The target is an ESAT-6-like protein from an unclassified Streptomyces.

Target sequence: MPDVTLVKAAANTAIEEMTQANKAMVDALQDMLDRIRPLQHSFQGTTAIAWNDFQNTVNTSINQMNQAFGQGAQALERMVDAQIEADLRGGQIMSH

Starting minibinder sequence: HLLKAQTKIFLLNIIKLAKFVIRFGPDNEDDFRELLGIIADANEKGFDYMDDELKDLAKEIREKIEEAAASKVDDPDEALEVFDELEEEIEEA

Computed backbone of the complex, before any changes:
Amino acid sequence: MPDVTLVKAAANTAIEEMTQANKAMVDALQDMLDRIRPLQHSFQGTTAIAWNDFQNTVNTSINQMNQAFGQGAQALERMVDAQIEADLRGGQIMSH
Amino acid sequence: HLLKAQTKIFLLNIIKLAKFVIRFGPDNEDDFRELLGIIADANEKGFDYMDDELKDLAKEIREKIEEAAASKVDDPDEALEVFDELEEEIEEA
Repeated sequence: MPDVTLVKAAANTAIEEMTQANKAMVDALQDMLDRIRPLQHSFQGTTAIAWNDFQNTVNTSINQMNQAFGQGAQALERMVDAQIEADLRGGQIMSH
Repeated sequence: HLLKAQTKIFLLNIIKLAKFVIRFGPDNEDDFRELLGIIADANEKGFDYMDDELKDLAKEIREKIEEAAASKVDDPDEALEVFDELEEEIEEA
């Protein structure tokens, strides 16, 4: 049977790595917008409205990325709990 | 893997901004290249953290952004079609 402490430690490490990756991708999108903002006057046509709509789209995407991260972390925790429960039930059967 | 959804959202935003610059960007070639360069840099900053299944697509997206920046496409609709195809590949991955 896998050690419950080792399974939980592996899950926490995976969550930390996912947290770092999600933050890096979110930060890259935010940095991109910050670098483009001074250049927005170079866009043609009705660019102020189009740029504001795009910024809202990126901000919505960042919220979706953070939501998907939270759901993924919770799913990992549920999978680990289910594995531990299955291993304990297998051990209980064998003890008889 | 658990990062696939985040990687898809990230890459779709890279493509959407590239298409925005191609469609609405400046006629000045230096400004056009600078804008697409900023987008390519964002793709590169995120690359090591992406889901492995999508890294080959991320490389192709970067290459197409750099091609558009370097050559200043004569036909914007042709360049936009390339990014539309990449967008579909990401959604299907």

All structures and binding effects described here are predicted in silico, not measured.

The first mutant, L35→A, is predicted to be advantageous. In the binder's second helix, L35 rests against target I36, L39 and F43, whereas alanine only grazes I36 and L39. Elsewhere, binder T7 reaches target M25, binder G25 forms a backbone-to-backbone hydrogen bond with target Q44, and binder K45 is no longer near the like charge of target R35. The leucine may have crowded this spot, with the smaller side chain letting the helices settle. This mutant becomes the parent sequence.

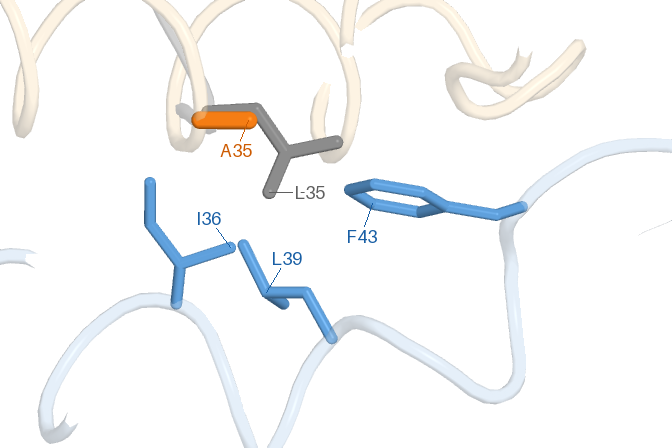
L35→A beside target I36, L39 and F43, with the old side chain in gray, the new one in orange and target residues in blue. Each close-up shows one of several predicted models, with close polar atoms joined by dashes; the text counts only contacts that most of the models share.

F10→L/I39→L is predicted to be tolerated, with no real change from the parent sequence. In the binder's first helix, leucine at position 10 keeps the phenylalanine's contacts with target M25 and L29 but loses A28. At position 39, leucine holds target M32 and gives up I36. Both side chains remain hydrophobic and fairly large, which may be enough for this nonpolar surface. Neither substitution is kept.

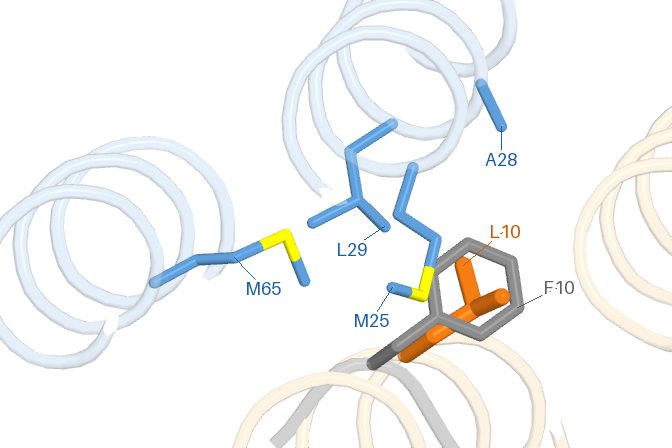
F10→L with target M25, A28, L29 and M65.

K16→H/E34→R performs about as well as the parent sequence in silico. Binder K16 lies against target T57, while histidine finds no lasting partner. Arginine at position 34 touches target L39 just as glutamate does, probably through the nonpolar stem that both possess. The pair accommodates a lost contact and a charge reversal, but offers no gain and is set aside.

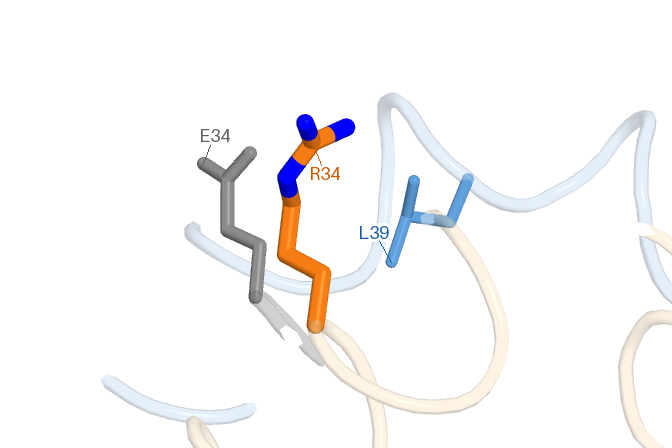
E34→R next to target L39.

A42→D is predicted to be damaging. Binder A42, in the second helix, sits against target M32. Aspartate keeps that contact, adds A28 and hydrogen bonds to the M32 backbone, but it also brings a negative charge close to target D31. Repulsion, together with the cost of stripping water from a carboxylate in a nonpolar patch, probably outweighs the added contacts. The parent sequence keeps its alanine.

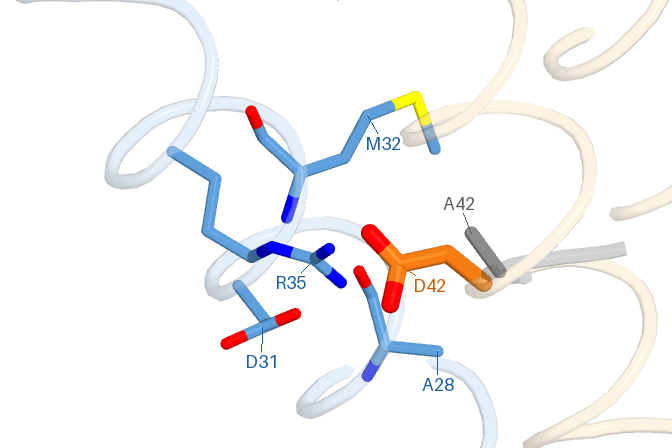
A42→D among target A28, D31, M32 and R35.

The mutant L2→M/L3→V is computed to be neutral. Both positions lie in the binder's N-terminal loop and touch target M18 before and after substitution. The longer methionine also reaches target G72, while the shorter valine loses target A21. This end of the binder seems able to use different hydrophobic shapes, and the parent sequence stays as it is.

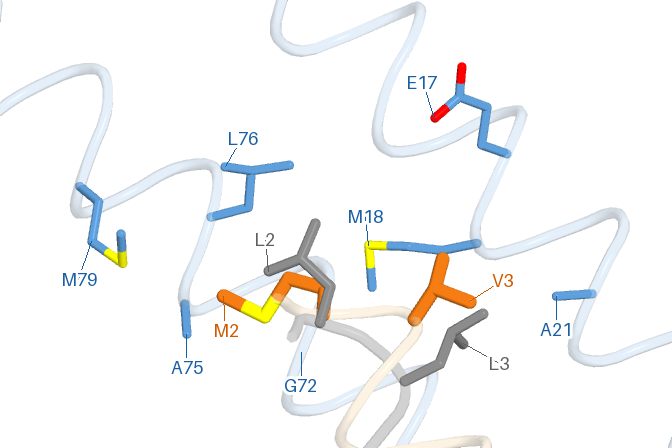
L2→M/L3→V with target E17, M18, A21, G72, A75, L76 and M79.

For L3→Y/A42→V, the prediction is a tolerated change without benefit. Tyrosine retains the leucine's contacts with target M18 and A21 and extends to E17. Valine at binder position 42 touches target A28 and M32, as aspartate did, but carries no charge. That comparison suggests that the aspartate's chemistry, more than its size, was the difficulty. Neither substitution is carried forward.

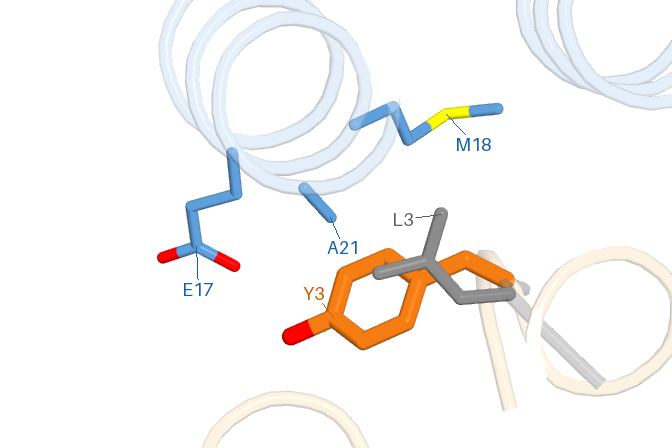
L3→Y against target E17, M18 and A21.

F10→V/L17→I underperforms by a large margin in silico. Valine at binder position 10 still meets target M25 and L29, trading A28 for M65, and isoleucine at 17 touches target M32 and F54 just as leucine does. Toward the N-terminus, binder L3 loses target M18 and A21, and binder T7 loses target M25. Both new residues are β-branched and less suited to a helix, so they may disturb how the first helix sits. This mutant cannot divide the blame between them, and it is rejected.

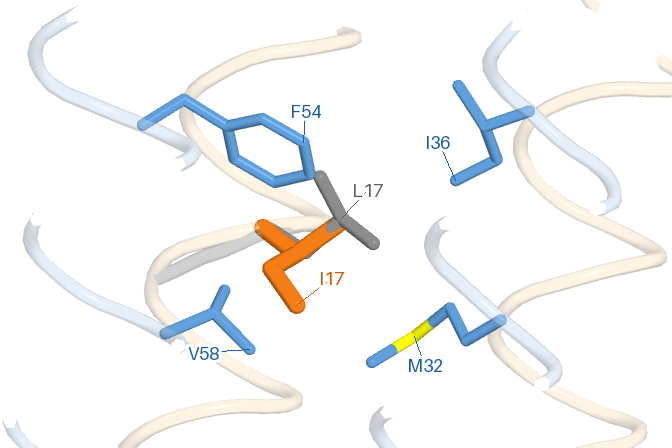
L17→I with target M32, I36, F54 and V58.

Q6→L/I14→D is predicted to be tolerated. In the binder's first helix, leucine keeps the glutamine's contacts with target M65 and F69 and adds N22. Aspartate at position 14 gives up the isoleucine's contact with target M32 and only brushes L29. Either position 14 matters little or the leucine offsets a loss there. With no net gain, the parent sequence is retained.

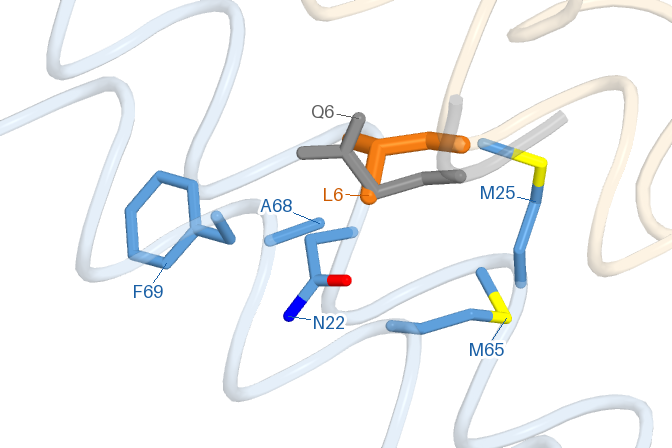
Q6→L among target N22, M25, M65, A68 and F69.

F24→H leaves predicted binding essentially unchanged. Binder F24, at the end of the first helix, hydrogen bonds to target Q44 through the backbones of both residues. With histidine, this bond and the neighboring one from binder G25 disappear, and the new ring makes only glancing contact with target F43 and A50. The bonds to Q44 therefore appear dispensable. The substitution is not adopted.

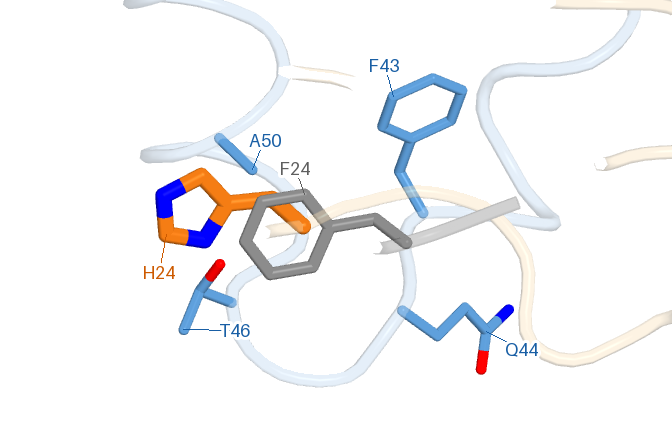
F24→H near target F43, Q44, T46 and A50.

G46→L matches the parent sequence in silico. Glycine in the binder's second helix scarcely reaches target M25, whereas leucine lies across A24, M25 and A28. However, binder T7 loses target M25 and binder F20 loses target F54. There is room for a larger side chain, but filling it seems to redistribute contacts without improving the overall fit, so glycine stays.

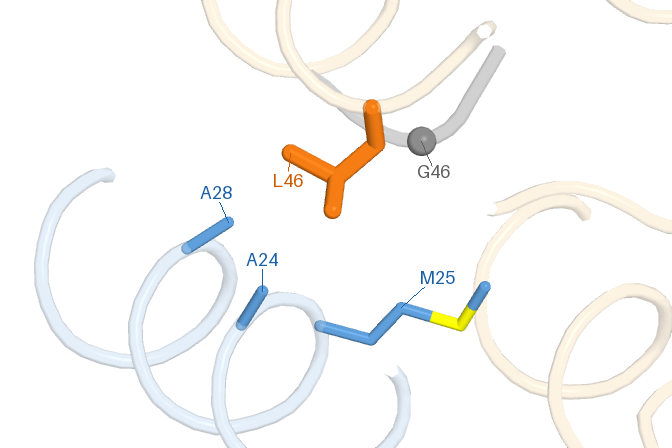
G46→L over target A24, M25 and A28.

The pair E34→H/Y49→I is predicted to be damaging. Histidine at binder position 34 preserves the contact with target L39. Isoleucine at 49, in the second helix, keeps the tyrosine's contacts with target A21 and A24 and adds M25, while binder L3 loses target A21 and binder T7 loses target M25. A flat ring may cover the two alanines better than a branched side chain does, although neither substitution is isolated here. The mutant is discarded.

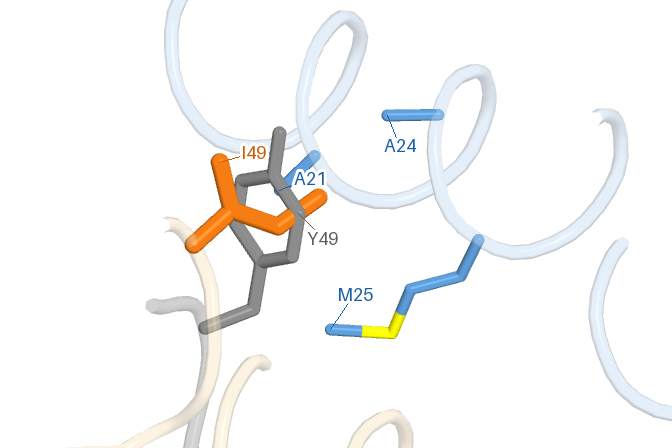
Y49→I with target A21, A24 and M25.

On its own, E34→F is predicted to be tolerated. Phenylalanine leans on target L39 as glutamate does, and the extra hydrophobic surface brings no evident benefit. Binder position 34 thus seems permissive, which points tentatively to Y49→I as the liability in the preceding mutant. The parent sequence is unchanged.

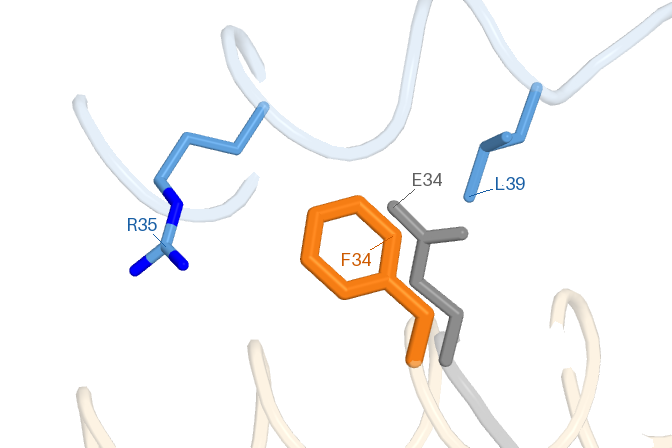
E34→F beside target R35 and L39.

F10→V alone underperforms in silico. Valine again touches target M25, L29 and M65 but not A28, and binder T7 and K45 lose target M25 and A28, respectively. Since leucine also lost A28 in a tolerated mutant, valine's small size or β-branching is a likelier cause than that missing contact. The drop is smaller than with F10→V/L17→I, implying that L17→I did additional harm there. Phenylalanine is kept.

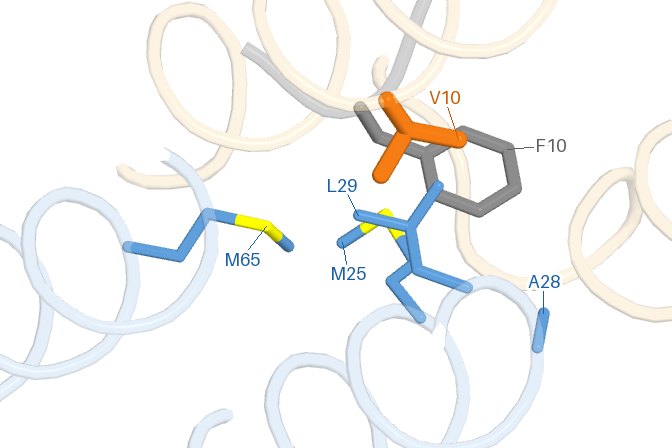
F10→V with target M25, A28, L29 and M65.

A5→I/E34→K outperforms the parent sequence in silico. Binder A5, early in the first helix, has no consistent target partner, while isoleucine just reaches target A68. Lysine at 34 maintains the contact with target L39, and binder F20 loses target F54. Added hydrophobic surface or the change in charge could help, though arginine at 34 brought no gain in its own pairing. These small shifts do not explain the improvement well. Both substitutions enter the parent sequence.

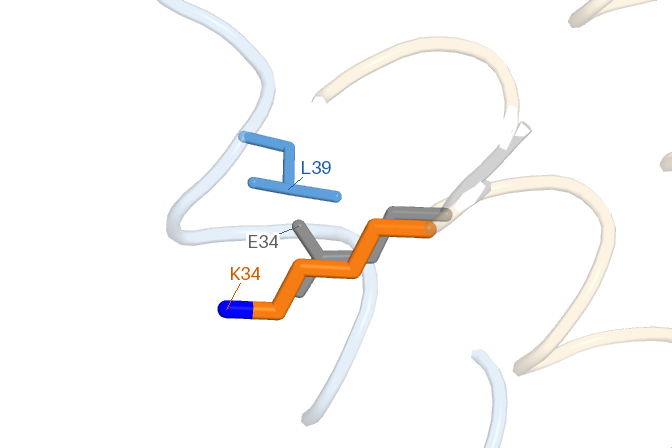
E34→K next to target L39.

I9→T/E89→K is predicted to be advantageous. Binder I9 contacts target S61, Q64 and M65, while threonine keeps the last two and exchanges S61 for A68. Nearby, binder Q6 moves from target M65 to F69 and hydrogen bonds to the backbone of target M18, and binder L2 reaches target A14. The smaller, more polar threonine may let the first helix reseat. Position 89, in the fourth helix, has no persistent target contact with either residue, but an indirect effect of its charge cannot be excluded. This mutant is the new parent sequence.

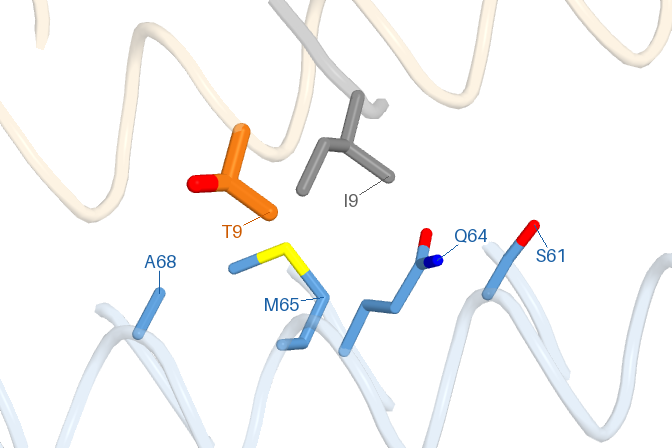
I9→T among target S61, Q64, M65 and A68.

N13→Y/Y49→M is predicted to be severely damaging. Binder N13 sits against target S61 and hydrogen bonds to its backbone. Tyrosine spreads over target T60, S61 and Q64 without that bond, and binder Q6 and T9 both lose target A68. Methionine at 49 keeps target A21 and A24 and adds Q20. A bulky ring replacing a short polar anchor could displace the first helix, but losing the ring at 49 may also contribute. Neither substitution is retained.

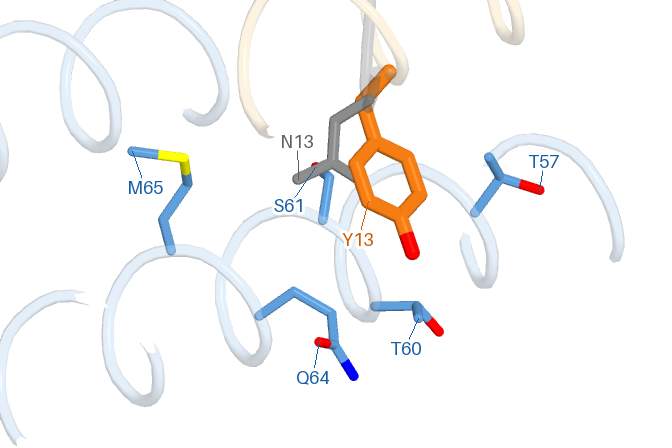
N13→Y with target T57, T60, S61, Q64 and M65.

The best design overall carries A5→I/I9→T/E34→K/L35→A/E89→K. It far outperforms the starting sequence in silico, and its interface is modeled with confidence.

Final sequence: HLLKIQTKTFLLNIIKLAKFVIRFGPDNEDDFRKALGIIADANEKGFDYMDDELKDLAKEIREKIEEAAASKVDDPDEALEVFDELEEKIEEA

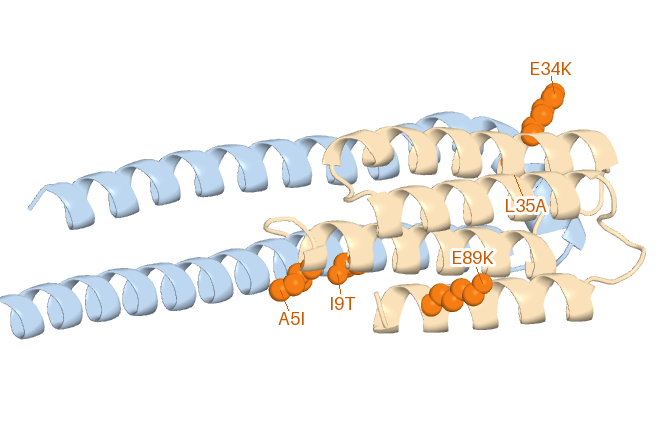
The final complex, with the target in pale blue, the binder in pale orange and side chains that differ from the start as orange spheres.

The predictions favor two binder helices laid along a largely hydrophobic target surface. In the first, position 10 needs a large nonpolar side chain, phenylalanine or perhaps leucine, against target M25 and L29. Position 17 prefers leucine to isoleucine over target M32 and F54, and binder F20 continues the patch to target F43. Threonine is compatible with position 9, and asparagine is the safer choice at 13, where it bonds to the backbone of target S61.

In the second helix, the predictions favor alanine over leucine at 35, a small uncharged residue at 42, and keeping tyrosine at 49 over target A21 and A24, though the evidence for tyrosine comes only from paired substitutions. Binder I38 and I39 cover target M32 and I36. Binder D41 and K45 form modeled salt bridges with target R35 and D31, respectively, although D41, K45, I38 and F20 were never varied.

Binder positions 2, 3, 24, 34 and 46 appear to allow some variety, but extra bulk or contacts there do not by themselves improve predicted binding. The changes to avoid are valine at 10, especially with isoleucine at 17, an acidic residue at 42 beside target D31, and replacing N13 and Y49 together with tyrosine and methionine.